Biochemist: The target is an antibiotic biosynthesis monooxygenase from a Rhodospirillaceae bacterium: MQAAIATLTAKEGAVDDLLAVGQEMAAAVNANEPGCLSYEVFKGEEANTIVFVERYENEAATEAHRNSDHFKTIGARMGPFMAARPAVLRLSDE

The starting binder is a nanobody: QVQLQESGGGSVQAGGSLRLSCVASGSNFNLVGSDWYRQAPGKQRELVAGITKDIMTFYGDFVKGRFTISRDNAKNTVYLQMDSLKPEDTAVYYCAAPDTDSRGPEDIYWGHGTQVTVSS

Predicted starting complex, target first:
């Protein structure tokens, strides 16, 4: 099992817009990725942050997420709202 | 052992253009995602632009459409096209890339920087 915790920092005044796109991503992942065990987005405790909590069956499922059309399309819509490079913590039970 | 090398800096008049390059060398490191930062004397280092492994781009607010980040995977190079340069853009520009071997919060490799000077 693999997991990721991705923290995105929004530009001033853009956190709700970034969250809305993140919610669209979560919906697309849950509808289209059978190898994704859970995919959830939250507002972070730090100002202007959102946090994705992601869990995948295995490495192949993680790669399927990163290669999906919805990840690329919806992901590109996050860019205008982002103030920094995403901080990604990658986890494995192996 | 990863080394990032910036190039393409120099002096230009206001309204001019420069193209910065960042190349990884000295290892099998793939420069698949990187950022440009800048630091003027007495100022904090600030984000100019970033590009992720998945070609997502993001820019500092001051860029206002004047700069474009892009990547050429065949050359293991990330570019920053800077147009409509202003004197306020005068700074040392740094290439930064995440450590691809990290299993926790990503560490960052930094280049040595390239000077950009814009005259009024």
């Amino acid at each position: 099992m693999q997991a990721a915790i991705a923290t995105l920092t929004a530009k001033e005044g853009a956190v709700d817009d970034l969250l809305a796109v993140g919610q669209e991503m979560a919906a697309a992942v849950n509808a289209n990725e059978p190898g994704c065990l859970s995919y959830e987005v939250f507002k972070g405790e730090e100002a202007n942050t959102i946090v994705f909590v992601e869990r995948y069956e295995n490495e192949a499922a993680t790669e399927a997420h990163r290669n999906s059309d919805h990840f690329k399309t919806i992901g590109a819509r996050m860019g205008p709202f982002m103030a920094a490079r995403p901080a990604v913590l990658r986890l494995s039970d192996e | 052992q990863v080394q990032l090398q910036e190039s393409g800096g120099g002096s230009v008049q206001a309204g001019g253009s420069l193209r910065l390059s960042c190349v990884a060398s000295g290892s099998n490191f793939n420069l698949v995602g990187s950022d440009w930062y800048r630091q003027a004397p007495g100022k904090q280092r600030e984000l100019v632009a970033g590009i992720t492994k998945d070609i997502m781009t993001f820019y500092g607010d001051f860029v206002k459409g004047r700069f474009t980040i892009s990547r050429d995977n065949a050359k293991n190079t990330v570019y920053l096209q800077m147009d409509s340069l202003k004197p306020e853009d005068t700074a040392v520009y740094y290439c930064a890339a995440p450590d691809t071997d990290s299993r926790g919060p990503e560490d960052i490799y930094w280049g040595h920087g390239t000077q950009v000077t814009v005259s009024s």

Where do they meet?

Structural biologist: On a surface of helix, loop and strand. Binder D35, D54, D61 and E106 form salt bridges with target R85, R66, K11 and R90, respectively, while binder M56 and F58 lie against target M82. Numbering is sequential along each chain, not by antibody convention. Every structure and outcome here comes from a prediction model rather than a measurement.

Biochemist: Is the first step, Y59L in the nanobody's CDR2, beneficial?

Structural biologist: No, it is predicted to be highly detrimental. Y59 hydrogen-bonds through its backbone to target K11, and the variant finds no reliable binding position. Leucine has the same backbone, so perhaps the ring supports the nanobody's own structure.

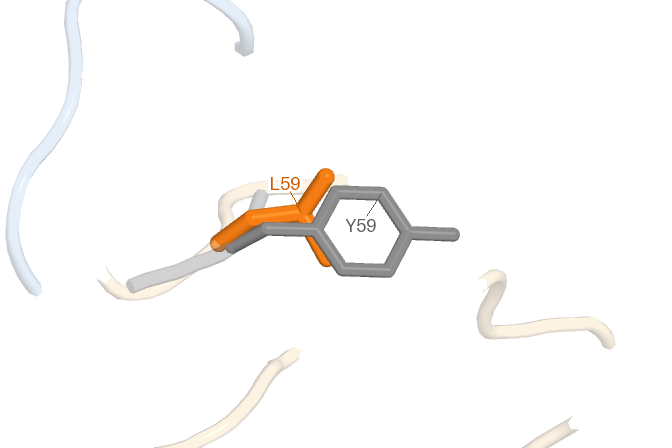
Y59L, with no target residue near enough to draw; close-ups show old side chains gray, new ones orange and target residues blue. Only one of the repeated predictions is pictured each time, with dashes for its possible hydrogen bonds; the text counts only contacts that most of the models share.

Biochemist: Does S34K/R103Y, in CDR1 and CDR3, enhance binding?

Structural biologist: No, predicted binding is diminished. Y103, replacing an arginine that only grazes the target, gains contacts along target A87 to L89. But the nanobody shifts, losing S34's backbone hydrogen bond and D35's packing with target R85, which may outweigh that gain.

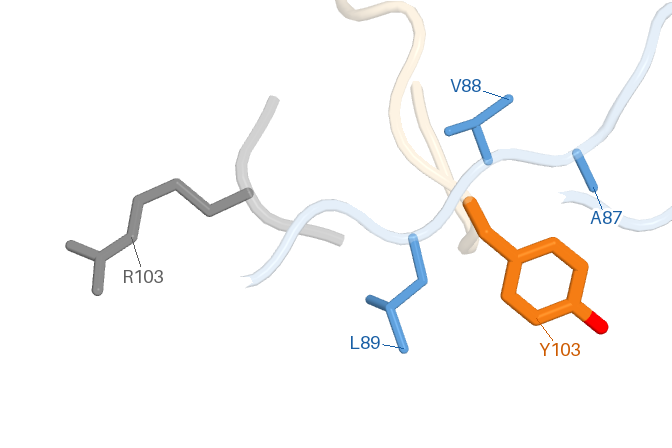
R103Y beside target A87, V88 and L89, with the old binder overlaid on the new pose.

Biochemist: How would you classify D35I/R103E?

Structural biologist: As strongly affinity-reducing in the model, with no dependable pose. Isoleucine cannot replace D35's salt bridge to target R85, a plausible cause, though the charge reversal at 103 could contribute.

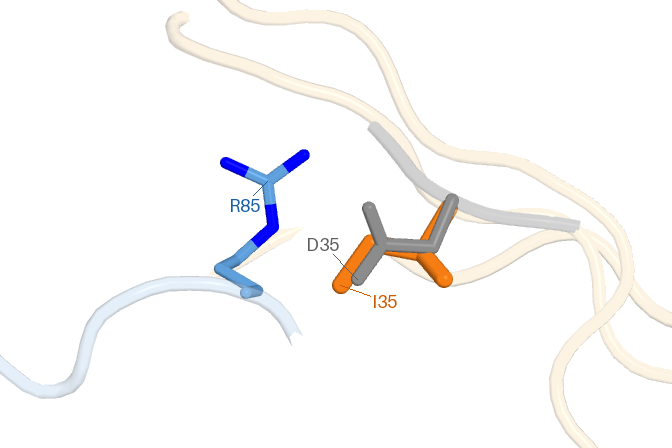
D35I near target R85, with the variant overlaid on the earlier pose.

Biochemist: What would you expect F58Y/D101Y to do to binding?

Structural biologist: Probably strengthen it, so this becomes the current lead. Y58 keeps phenylalanine's packing on target G79, M82, A84 and R85 and adds a hydrogen bond to R85's backbone. Position 101 in CDR3 has no stable contact either way, but the two mutations' effects cannot be separated.

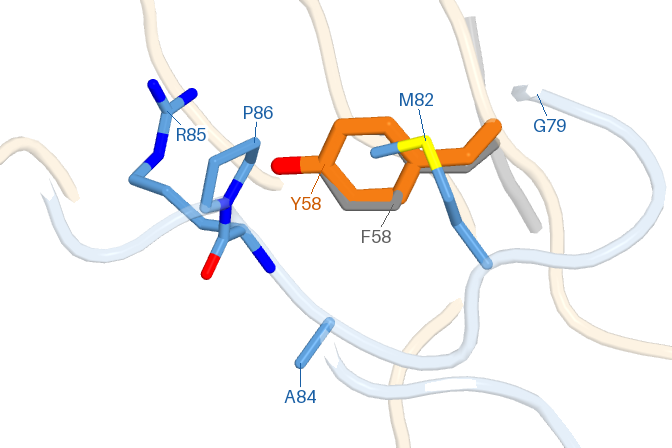
F58Y among target G79, M82, A84, R85 and P86.

Biochemist: Which binds more tightly, T52F or the current lead?

Structural biologist: T52F is predicted to, and it is carried forward. In CDR2, threonine touches only target P86, whereas phenylalanine spans R85, P86 and V88, probably burying more nonpolar surface. Binder I55 also settles against target K72 and G75, and K53 moves away from the like charge of target R66, although Y58's hydrogen bond disappears.

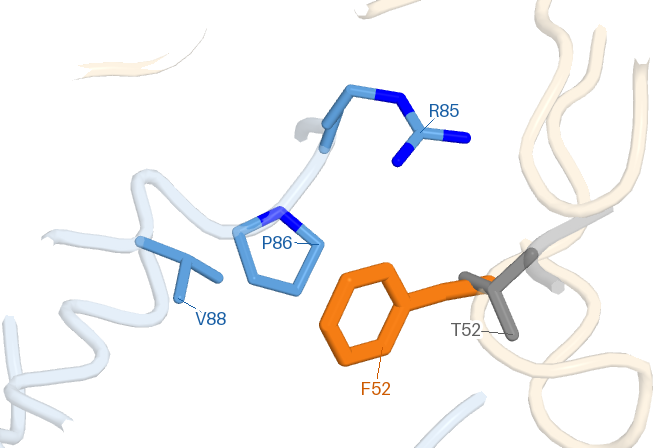
T52F against target R85, P86 and V88.

Biochemist: Does G104D in CDR3 help engage the target?

Structural biologist: No, it is inconsequential in the model, and the current lead stays. Glycine's backbone hydrogen bond to target R90 goes, as does binder E106's salt bridge there, suggesting these contacts are dispensable.

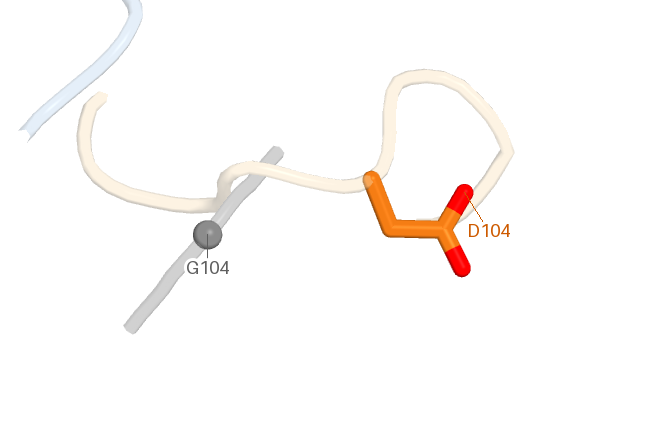
G104D, with the old binder overlaid on the new pose and no target residue near enough to draw.

Biochemist: Is binding enhanced by S102D/E106V, in the same loop?

Structural biologist: No, predicted binding is essentially unaltered, so neither is kept. S102 merely brushes target R90, while E106 pairs with it and touches V88. Neither replacement holds a contact, again suggesting that this stretch contributes little.

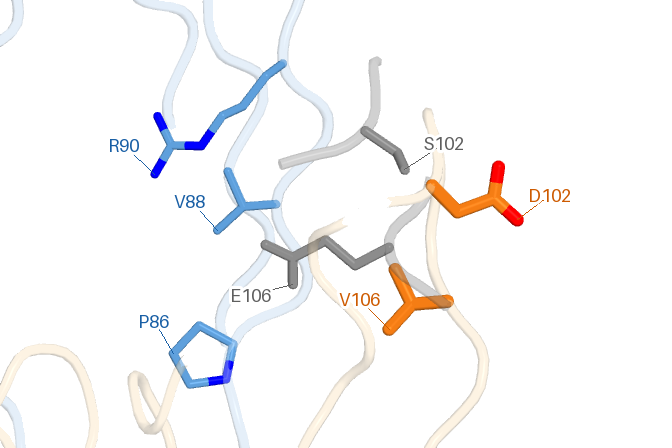
S102D/E106V near target P86, V88 and R90.

Biochemist: Where does G33Y/I51E fall?

Structural biologist: It is predicted to reduce affinity sharply. G33's backbone hydrogen bond to target R85 gives way to tyrosine packing on R85 and P86, while E51 loses isoleucine's faint touch on R85. Binder F52 leaves target P86 and V88, perhaps crowded out by the new ring.

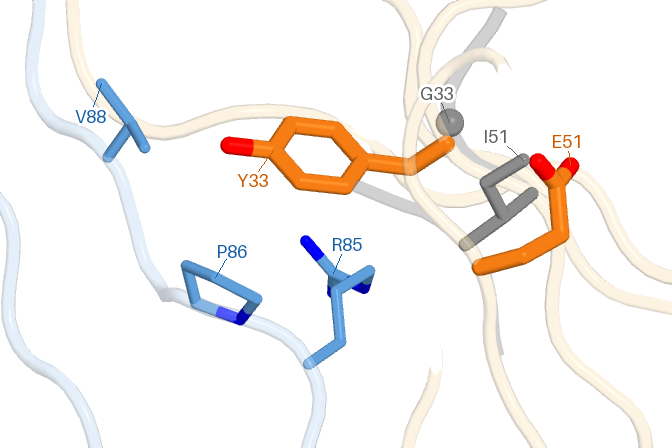
G33Y/I51E near target R85, P86 and V88.

Biochemist: What should Y58W do?

Structural biologist: Probably weaken binding a great deal. Tryptophan retains tyrosine's contacts with target M82, A84 and R85 and adds P86, so the contacts don't explain it. The larger ring may simply fit poorly.

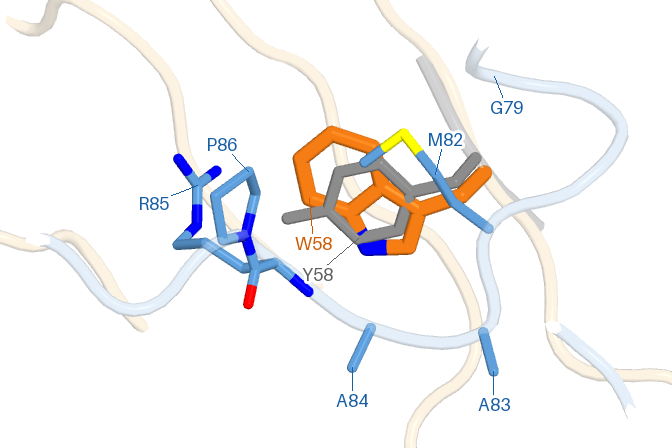
Y58W beside target G79 and M82 through P86.

Biochemist: How does V32I/G33S/K53S compare with the current lead?

Structural biologist: The variant is predicted to bind more tightly and becomes the current lead. Position 32 makes no lasting contact before or after, S33 gives up glycine's hydrogen bond to target R85, and S53 touches target F71 as lysine does. Binder T100 gains packing on target R90. Shedding a positive charge near this basic surface may help, but no mutation is isolated.

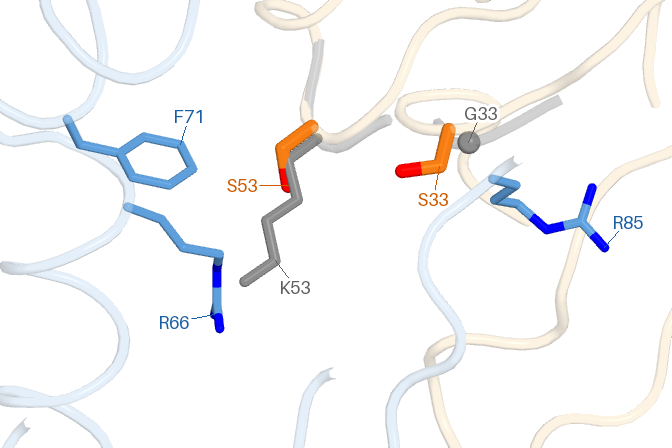
G33S/K53S near target R66, F71 and R85.

Biochemist: Is D35G/G104R beneficial?

Structural biologist: No, the model finds it very detrimental. D35's salt bridge to target R85 and G104's backbone bond to R90 vanish, and the nanobody shifts. Since G104D loses that backbone bond harmlessly, I suspect D35G, although arginine at 104 could also be repelled by R90.

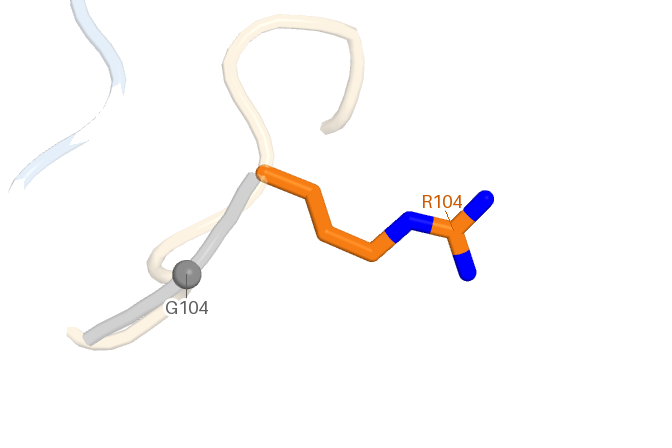
G104R, with the old binder overlaid on the new pose and no target residue near enough to draw.

Biochemist: Does F52L/R103S enhance binding?

Structural biologist: No, predicted binding is greatly diminished. Leucine keeps target P86 but misses V88, and serine drops R103's contact with target S92. Binder S53 and M56 also lose target F71, so the ring at 52 may help seat all of CDR2.

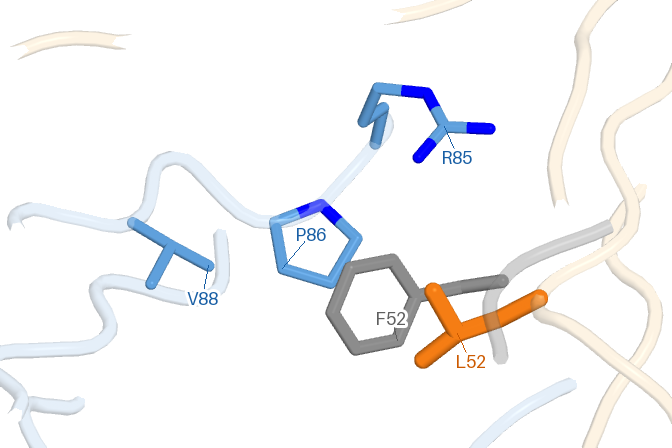
F52L near target R85, P86 and V88.

Biochemist: How would you class I55V/M56I in CDR2?

Structural biologist: Neutral in the prediction, and not adopted. On the target's helical surface, V55 keeps F71 and K72 but loses G75 and A76; I56 keeps G75 and M82 but loses F71 and M78. Shorter hydrophobic side chains apparently suffice.

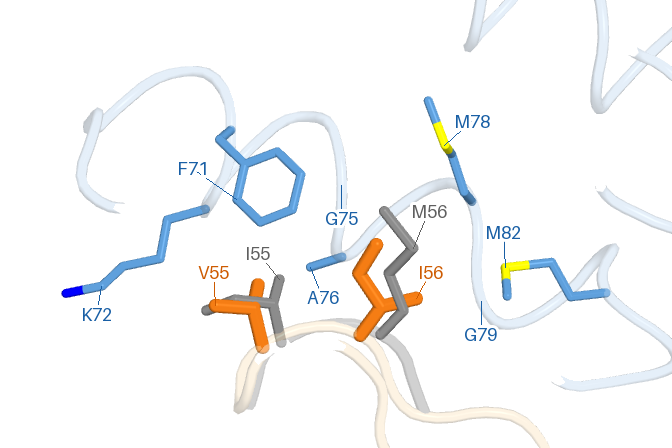
I55V/M56I along target F71, K72, G75, A76, M78 and M82.

Biochemist: What do you expect from S53F/I55L/R103M?

Structural biologist: Probably weaker binding. Position 53 moves from target F71 to R66, and L55 trades packing on K72 and A76 for a backbone bond to A76. M103 extends from S92 to R90 and L91, but binder M56 loses target F71 and G75. The rearranged helix packing may be the cost.

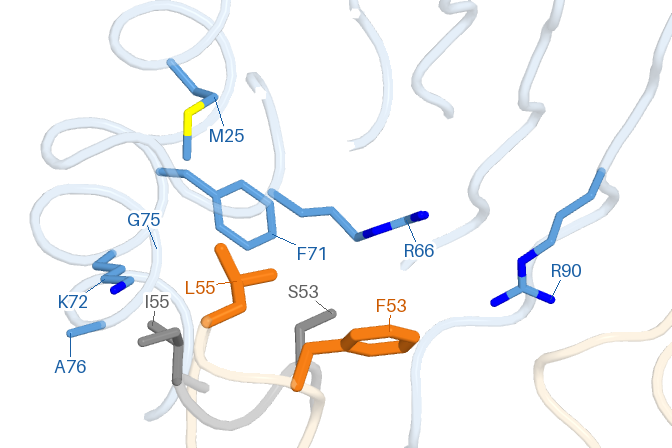
S53F/I55L near target R66, F71, K72, G75 and A76.

Biochemist: Which is tighter, F52I/S53F/Y58V or the current lead?

Structural biologist: The current lead, by a wide predicted margin. I52 loses target V88, and V58 keeps only M82, losing A84 and R85. F53 adds R66 to its F71 contact, which seemingly cannot offset removing both aromatic rings.

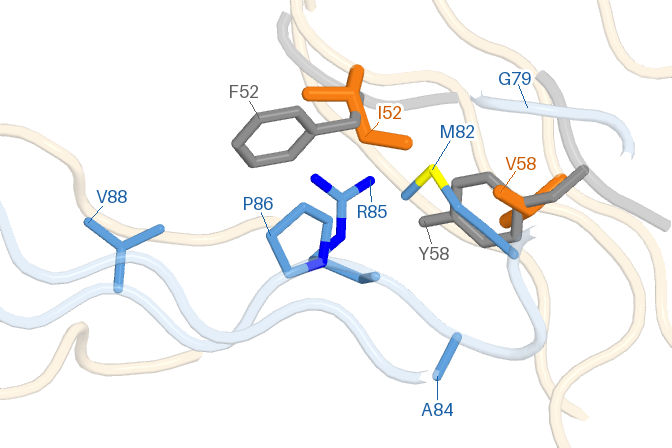
F52I/Y58V near target M82, A84, R85, P86 and V88.

Biochemist: Is P98A in CDR3 of any benefit?

Structural biologist: No, its predicted effect is negligible, and proline stays. Alanine hardly reaches target R85, where proline packs, but binder S33 and I108 move in and may compensate. The hydrogen bond and salt bridge to target R90 again go without penalty.

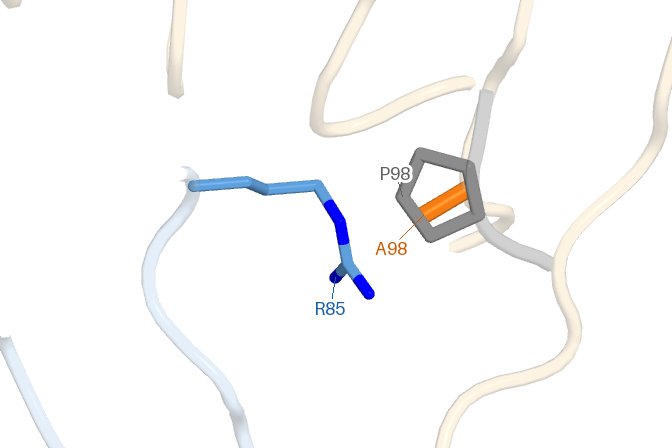
P98A beside target R85.

Biochemist: Does F52M/E106L improve binding?

Structural biologist: No, it is much diminished in the model. Methionine holds target P86 but loses V88, while L106 forfeits the R90 salt bridge and only skims V88. Because that bridge is dispensable in earlier steps, the missing ring is the likelier cause.

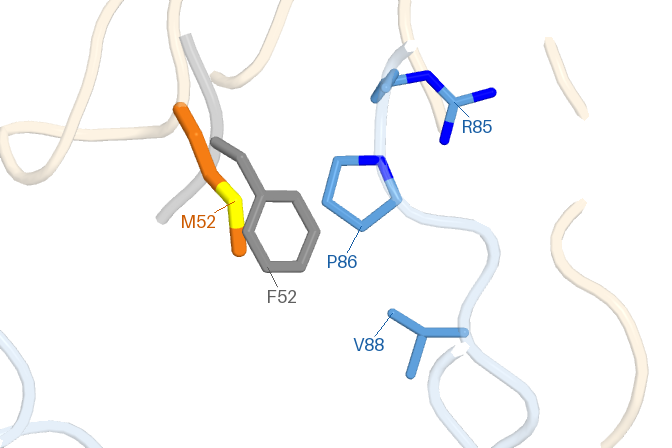
F52M near target R85, P86 and V88.

Biochemist: And how does I55Y classify?

Structural biologist: As affinity-reducing, by prediction. Tyrosine touches and hydrogen-bonds to target K72 but abandons isoleucine's contacts with F71, G75 and A76. A compact aliphatic side chain probably nestles better against this helix.

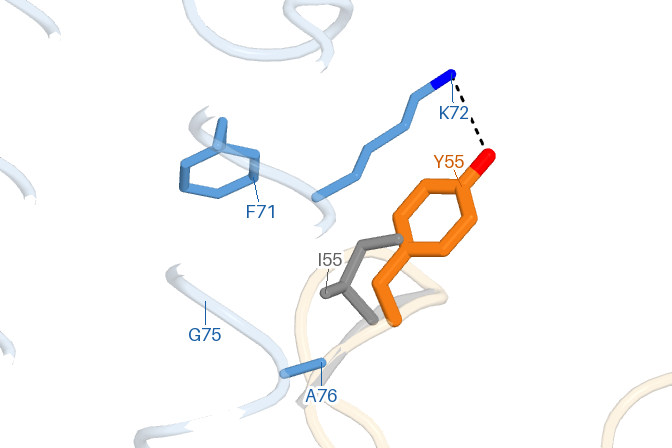
I55Y beside target F71, K72, G75 and A76.

Biochemist: Which design is best overall?

Structural biologist: The one carrying V32I/G33S/T52F/K53S/F58Y/D101Y. Its interface is confidently modelled, and its predicted binding is far better than the starting nanobody's: QVQLQESGGGSVQAGGSLRLSCVASGSNFNLISSDWYRQAPGKQRELVAGIFSDIMTYYGDFVKGRFTISRDNAKNTVYLQMDSLKPEDTAVYYCAAPDTYSRGPEDIYWGHGTQVTVSS

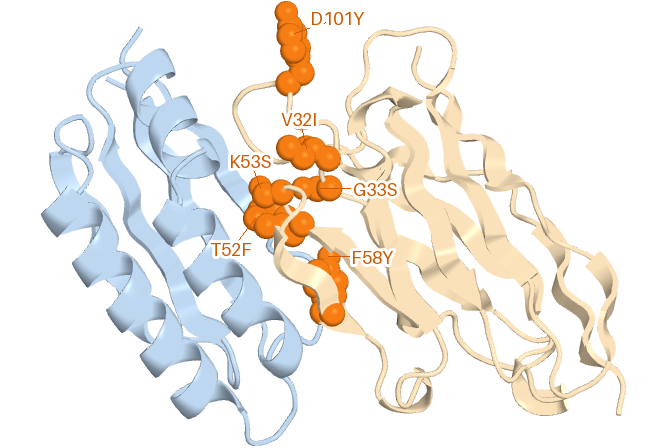
The final complex, with the target pale blue, the binder pale orange and side chains that differ from the start as orange spheres.

Biochemist: So what does this target want from a binder?

Structural biologist: The predictions favor an interface carried mainly by CDR2. Phenylalanine at binder 52 covers target P86 and V88, tyrosine at 58 lies on M82, A84 and R85, and aliphatic or methionine side chains at 55 and 56 line the helical surface from F71. They also favor keeping Y59, aspartate at 35 to pair with target R85, and perhaps a small residue at 53. The binder's polar contacts with target R90 seem to matter less.

They disfavor tryptophan at 58, tyrosine at 55 and leucine at 59. Replacing F52 with a nonaromatic residue or removing D35's charge also fares badly, though always alongside other mutations. Extra contacts alone are no guarantee of better predicted binding.